The target is thioredoxin from Acidaminobacter.

Target sequence: MPNLMIPIESKAHLTQLLESEEILVVYFSSVDCSVCHSVRPKLEALLSEVPVKIAQVESTKFVDIAGQHLIFAMPTVLIFQEGKEILRESRFIDFQKIERLMSLAFD

Starting nanobody, numbered sequentially along the chain: QVQLQESGGGLVQPGGSLRLSCAASGSTISDYTVGWYRQAPGKQREPVAISRVGVAPRYAEPVKGRFTISRDNAQNKVYLQMNSLKPEDTAVYYCWLFDRRTGEDSWGQGTQVTVSS

Co-folded model of the target and the binder:
């Protein structure tokens, strides 16, 4: 299946992905966030051909992870390259910006 | 605002075929990401097939080689050809359009597919 999100199960799980993946997409969401439910299929479809993993963080469960990454709004998309944050989109996600970044990274 | 109406669902025996149609109105679909999702009883809605402009369609692993998504931009329709149907394909199938330029999407109301002997 193209790029279904991987639910993060612990801080160690996210750290492992940040270390193992050259590029990692991290999606901060919560079950009570209706906008988050609308954005999820859009992000999965947008990245369906891109060889990246999408880690999903349930922010109400992992308050420490959300705090450590300075997440102040839901949803938030972070993209890391070699463990360093290279993109941050919050609330009103710019899908074209994400697509352009992925094209540059894998072209 | 794009509105979607699915059709073509029904009852079919294992090994049979169905062709789902999705008629779009309110805008042309030529530049949209199009997709089919399905939801079986008691399960979450899941992607089945996704087609982006300019790239080959992607399919969920259980349907690869059996299902084909296509579109007819002139008639503003999206299709899902479903061959070699299995009981596990039983679900409500939803058509989905996504405009990555605006961030807006639309869902159809769904059409039931039941695969049973």
């Amino acid at each position: 299946m193209p790029n279904l999100m991987i639910p993060i199960e612990s801080k160690a799980h996210l750290t492992q992905l940040l270390e193992s993946e050259e590029i990692l997409v991290v999606y901060f969401s919560s079950v009570d966030c209706s906008v988050c439910h609308s954005v999820r299929p859009k992000l999965e479809a947008l990245l369906s051909e891109v060889p990246v993993k999408i880690a999903q963080v349930e922010s109400t469960k992992f308050v420490d992870i959300a705090g450590q990454h300075l997440i102040f709004a839901m949803p938030t998309v972070l993209i890391f390259q070699e463990g360093k944050e290279i993109l941050r989109e919050s609330r009103f996600i710019d899908f074209q910006k994400i697509e352009r970044l992925m094209s540059l990274a894998f072209d | 605002q794009v509105q979607l109406q699915e059709s073509g669902g029904g009852l079919v025996q294992p090994g049979g075929s169905l062709r789902l149609s999705c008629a779009a109105s309110g805008s042309t679909i030529s530049d949209y990401t199009v997709g089919w999702y399905r939801q079986a009883p008691g399960k979450q809605r899941e992607p089945v097939a996704i087609s982006r402009v300019g790239v080959a369609p992607r399919y969920a692993e259980p349907v690869k080689g059996r299902f084909t998504i296509s579109r007819d931009n002139a008639q503003n329709k999206v299709y899902l050809q479903m061959n070699s149907l299995k009981p596990e394909d039983t679900a409500v199938y939803y058509c989905w359009l996504f405009d990555r330029r605006t961030g807006e999407d639309s869902w159809g109301q769904g059409t039931q597919v039941t695969v049973s002997s």

All structures and binding effects described here are computed, and none has been measured.

## Trial 1: E104T

Swapping E104T into CDR3 of the starting design, the first parent, weakens the modelled interaction. The glutamate only grazes target K42, and the threonine variant cannot be placed reliably on the target. Losing a negative charge near that lysine may matter, though so faint a contact is thin evidence.

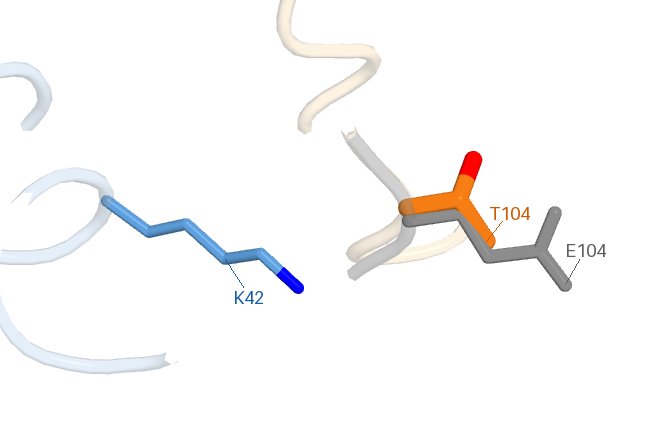
E104T beside target K42, with the old side chain in gray, the new one in orange and the target in blue. Here and below, any dashes link polar atoms that lie close in one sampled model; the discussion ignores those that don't recur across predictions.

## Trial 2: F98L

The CDR3 swap F98L is predicted to bind more weakly than the parent. The phenylalanine rests against target K42 and F95, whereas leucine leaves the binding geometry uncertain. Leucine is also hydrophobic, but probably cannot replace a broad, flat ring against a lysine's carbon chain and another aromatic.

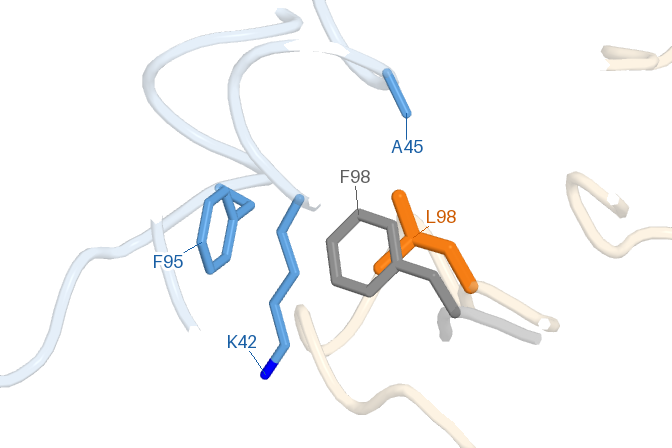
F98L with target K42, A45 and F95.

## Trial 3: F98Y

F98Y is disfavored by the calculation. Tyrosine keeps the ring that meets target K42 and F95, yet no dependable complex emerges. Its added hydroxyl may be hard to accommodate, since a buried polar group needs both room and a hydrogen-bond partner.

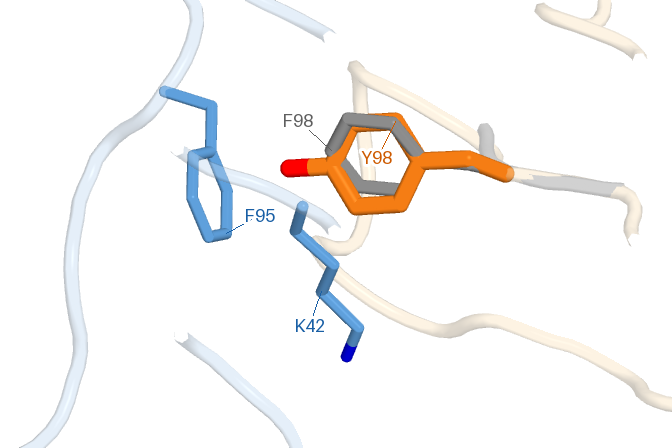
F98Y overlaid on the parent's pose, with target K42 and F95.

## Trial 4: Y59V

With Y59V in CDR2, predicted binding is stronger. The tyrosine brushes target M1 and P2, and the smaller valine brushes only M1, so the contacts do not explain the gain. Y59V is carried forward in the new parent.

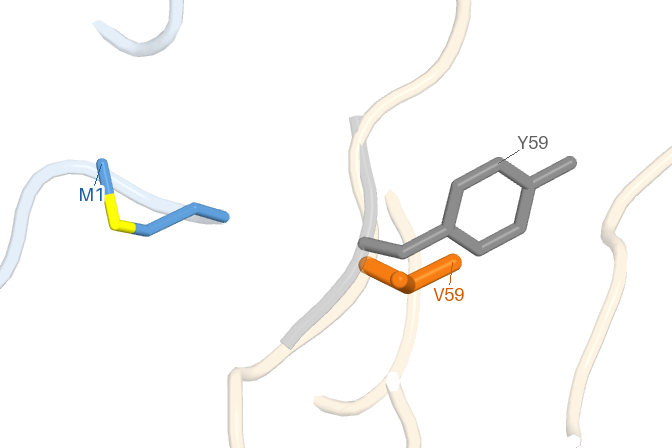
Y59V near target M1.

## Trial 5: R52Y

R52Y, also in CDR2, leaves predicted binding about the same. The arginine forms a salt bridge with target E99 and a hydrogen bond to the backbone of target L46. Tyrosine instead lies against target A45 and S48, and the nanobody shifts.

Binder T33 now reaches target A45, and binder F98 reaches target A45 and L46. Meanwhile, binder P47 leaves target P2 and L4, and binder R58 leaves target E49. New packing seems to offset what is lost, and the parent keeps R52.

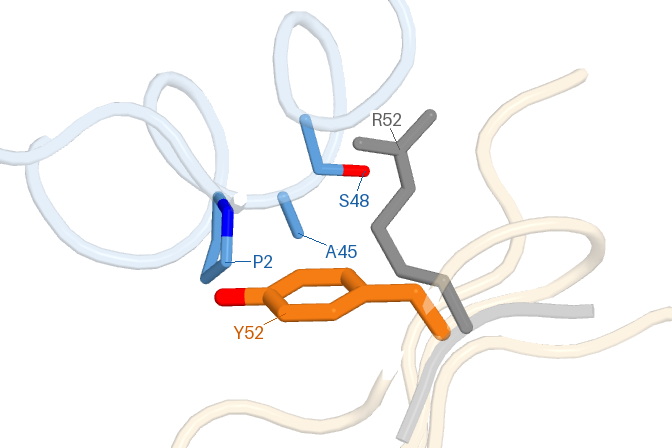
R52Y with target P2, A45 and S48, the old binder overlaid on the new pose.

## Trial 6: G103D

The modelled interaction gets much weaker with G103D in CDR3. The glycine hydrogen-bonds through its backbone to target K42, while the aspartate variant finds no well-defined placement. An acid might seem suited to a nearby lysine, but the loop may need glycine's small size or backbone freedom here.

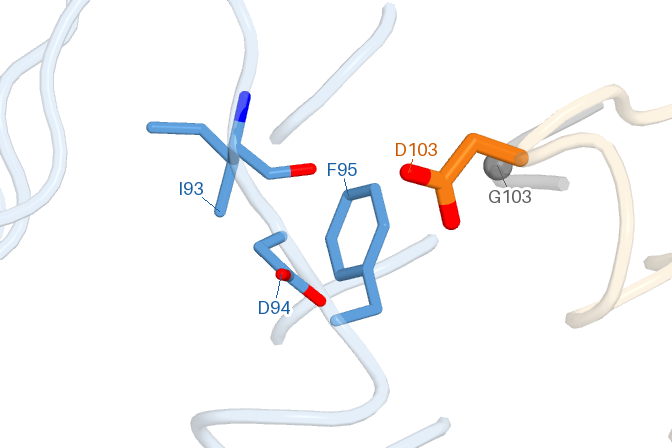
G103D overlaid on the parent's pose, with target I93, D94 and F95.

## Trial 7: F98Y with V59

F98Y, now on the parent carrying V59, is strongly disfavored by the calculation. Phenylalanine's contacts with target K42 and F95 again give way to an uncertain pose. The swap in CDR2 has not made tyrosine tolerable.

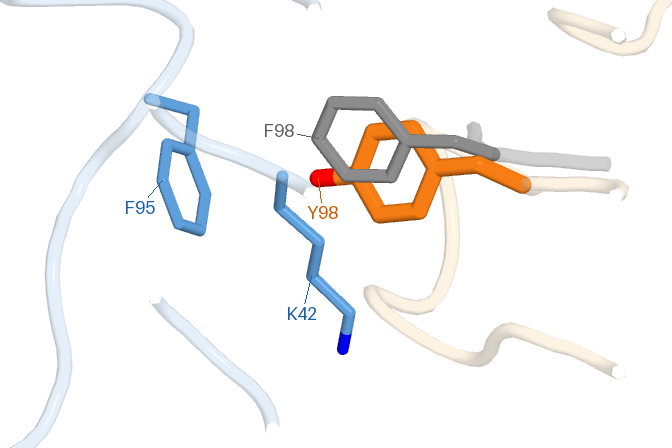
F98Y with target K42 and F95.

## Trial 8: R100V

The CDR3 swap R100V is predicted to bind far more tightly. The arginine lies against target L46 and E99 and forms a salt bridge with the latter. Valine gives up that bridge, keeps L46, and adds contacts with target F95 and Q96.

A compact hydrophobic side chain apparently suits the patch around target L46 and F95 better than a long, charged one. Exposed salt bridges often contribute little, because water competes for both charges. R100V joins Y59V in the parent.

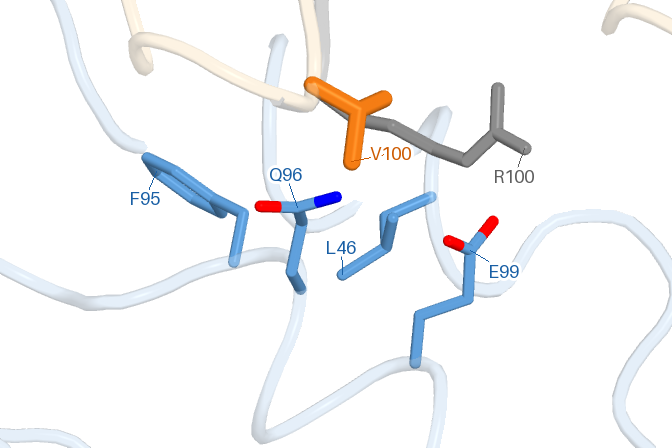
R100V with target L46, F95, Q96 and E99.

## Trial 9: F98Y with V59 and V100

On the updated parent, F98Y makes predicted binding much weaker. The phenylalanine still sits against target K42 and F95, and the tyrosine variant still has no trustworthy placement. The same direction of effect across these backgrounds suggests that the hydroxyl itself is the obstacle.

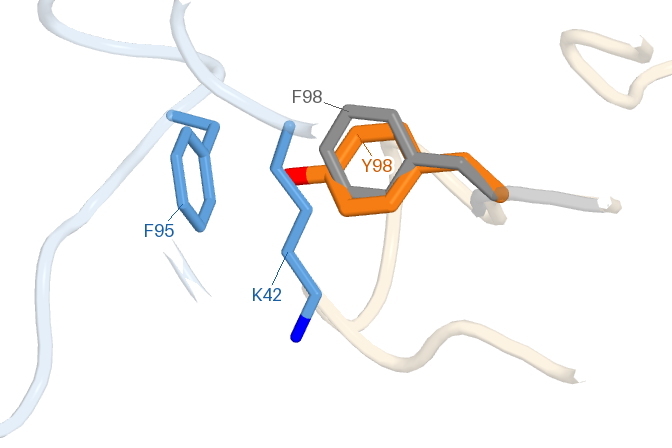
F98Y overlaid on the parent's pose, beside target K42 and F95.

## Trial 10: V100M

V100M weakens the modelled interaction greatly. Methionine retains valine's contacts with target L46, F95 and Q96 and extends to target E99, while binder R52 gains a hydrogen bond to the backbone of target L46. These additions do not account for the loss. Methionine and arginine are both long and flexible, so the site may prefer a short, branched shape, with hydrophobicity alone being insufficient.

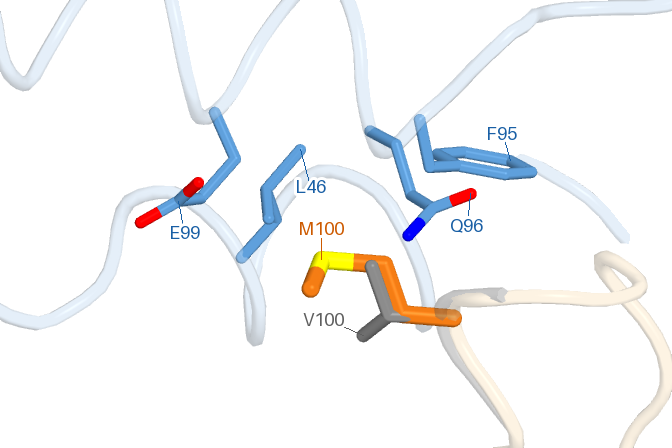
V100M with target L46, F95, Q96 and E99.

## Trial 11: I50L, A56S and R58N

Together, the CDR2 swaps I50L, A56S and R58N are favored by the calculation. Leucine keeps isoleucine's contacts with target P2 and A45 and adds target M1. Serine lightly touches target E49, where alanine had no consistent partner. Asparagine meets target M1, whereas arginine lay along target S48 and E49.

Binder P47 also gains contact with target M1, and binder R52 hydrogen-bonds to the backbone of target L46. A closer fit around the target's N-terminus may be responsible, but no single swap can be credited. All three pass into the parent.

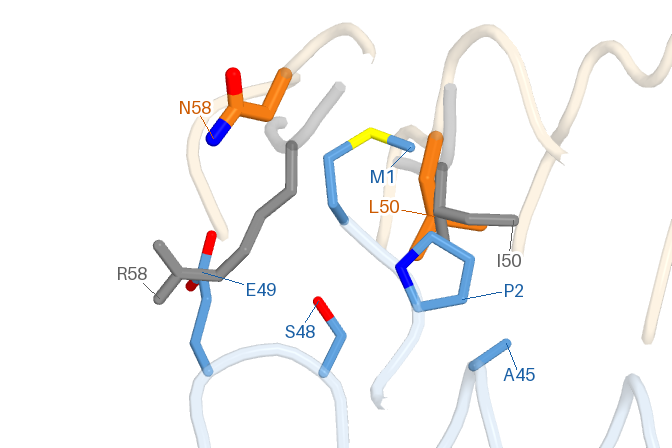
I50L and R58N with target M1, P2, A45, S48 and E49.

## Trial 12: G103N

G103N is predicted to bind far more weakly. Asparagine preserves glycine's backbone hydrogen bond to target K42, bonds to that lysine through its side chain too, and touches target F95. Binder Y37 gains packing and a backbone hydrogen bond at target P41, and binder V55 reaches target E49.

However, binder V100 loses target L46, and binder R52 loses its hydrogen bond to the backbone of target S48. As with aspartate, a side chain here may distort the loop, at a cost the new bonds cannot repay.

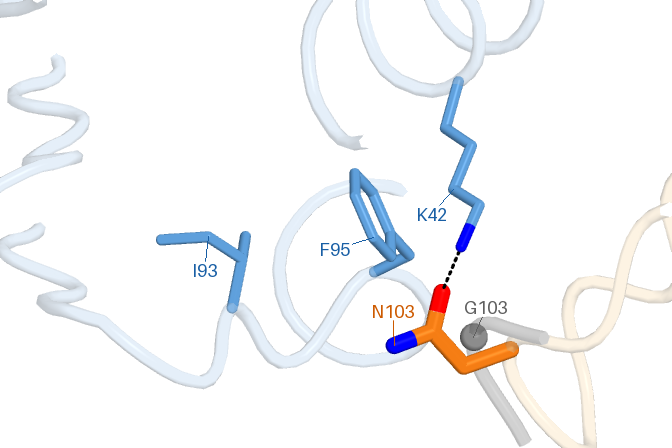
G103N with target K42, I93 and F95.

## Trial 13: D105E

Predicted binding is much weaker after D105E in CDR3. The aspartate nestles against target K42 and forms a salt bridge with it, but the glutamate variant cannot be positioned with confidence. The charge is unchanged, so the pairing probably depends on aspartate's shorter reach.

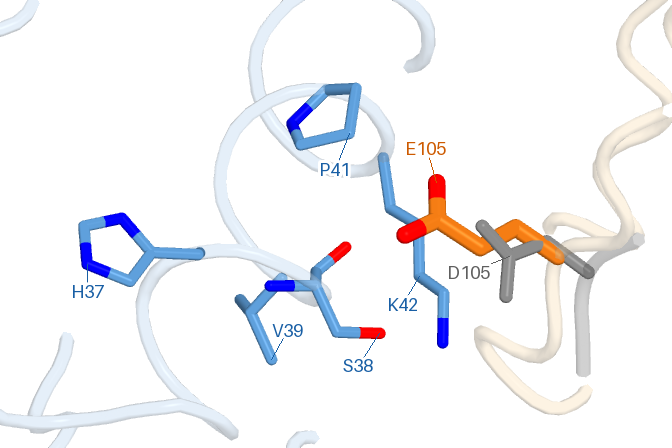
D105E overlaid on the parent's pose, with target H37, S38, V39, P41 and K42.

## Trial 14: G103P

The calculation heavily disfavors G103P. Glycine's backbone bond to target K42 gives way to an unresolved binding mode. Proline restricts the backbone and lacks an amide hydrogen. Taken with aspartate and asparagine, this suggests that the loop relies on a shape that glycine adopts most easily.

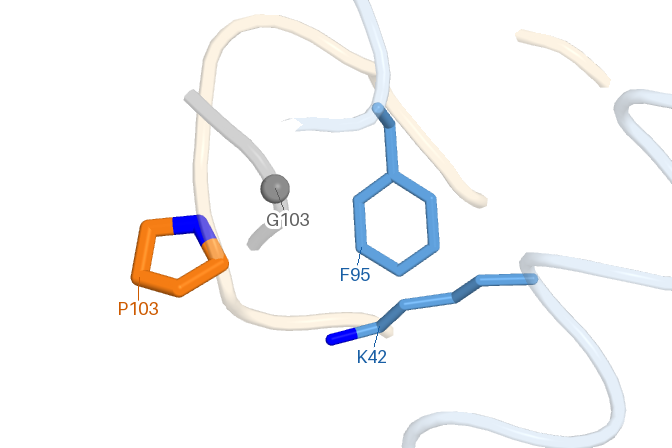
G103P with target K42 and F95.

## Trial 15: F98Y, R101H and D105Y

Combining F98Y, R101H and D105Y in CDR3 makes the modelled interaction far weaker. In the parent, F98 contacts target K42 and F95, R101 contacts target Q96, and D105 pairs with target K42. The variant has no reliable pose. F98Y alone is already unfavorable and D105Y removes the charge needed for a salt bridge, so little can be concluded about R101H.

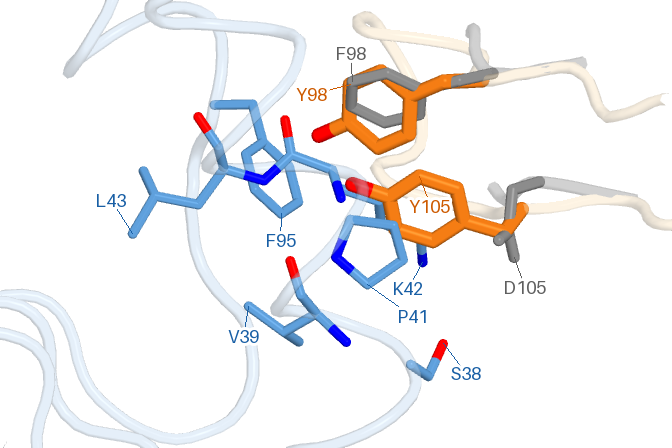
D105Y and F98Y overlaid on the parent's pose, with target S38, V39, P41, K42, L43 and F95.

## Trial 16: L50I, N58Y and W96Y

With L50I and N58Y in CDR2 and W96Y in CDR3, the nanobody is predicted to bind much more weakly. Isoleucine keeps target A45 but trades target M1 and P2 for S48. Tyrosine at 58 contacts target S48 and E49 in place of M1. Tyrosine at 96 retains only target P41, where tryptophan also covered K42 and A45.

The pose moves, binder P47 leaves target M1 and P2, and binder D105 loses its salt bridge to target K42. Both the N-terminal contacts and those around the lysine appear to suffer, though the swaps' separate shares are unknown. The parent is retained.

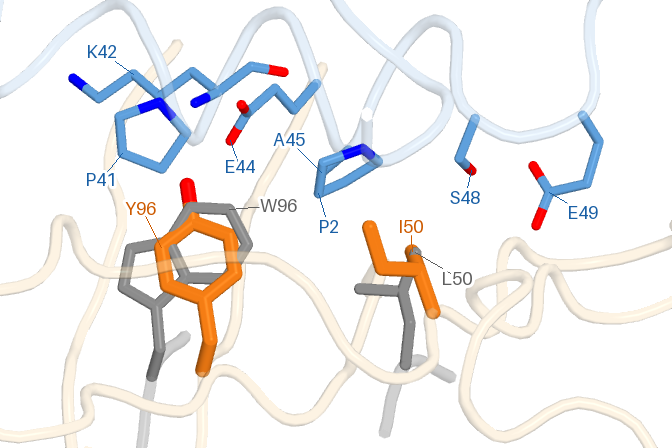
L50I and W96Y with target P2, P41, K42, E44, A45, S48 and E49.

## The resulting design

The best design overall comes from trial 11 and carries I50L, A56S, R58N, Y59V and R100V. It is predicted to bind far more tightly than the start, with a confidently modelled interface.

Final sequence: QVQLQESGGGLVQPGGSLRLSCAASGSTISDYTVGWYRQAPGKQREPVALSRVGVSPNVAEPVKGRFTISRDNAQNKVYLQMNSLKPEDTAVYYCWLFDVRTGEDSWGQGTQVTVSS

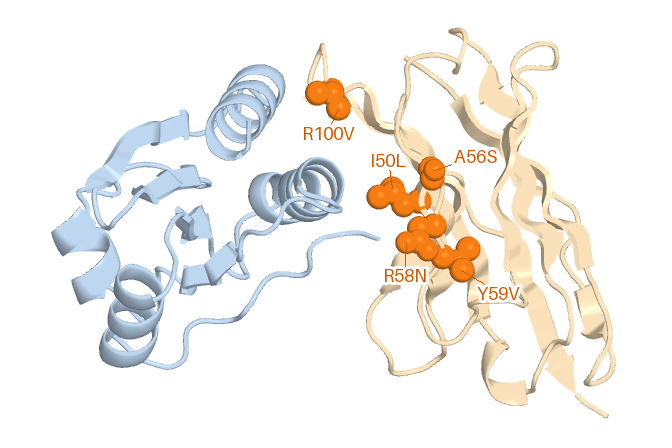
The final complex, with the target in pale blue, the binder in pale orange and side chains that differ from the start as orange spheres.

## What this target wants from a binder

The predictions favor a CDR3 closely fitted around target K42, using F98's plain aromatic ring, G103's backbone and D105's short acidic side chain. Binder W96 spreads across target P41, K42 and A45, with framework W107 also on P41, although tryptophan's importance at 96 is not tested alone. At binder position 100, a small, branched hydrophobic residue is favored against target L46, F95 and Q96, and binder R101 also touches Q96.

The target's N-terminal M1 and P2 are covered by binder P47 and L50, with N58 and A60 also on M1. L50, S56 and N58 are supported only as a set, and valine is preferred to tyrosine at 59. Binder R52 pairs with target E99 and bonds to the backbone of target L46 and S48, though tyrosine does about as well in an earlier parent.

The calculations argue against leucine or tyrosine at binder position 98, long side chains at 100, replacing glycine at 103, threonine at 104 and a longer acid at 105. Extra contacts alone do not ensure stronger predicted binding.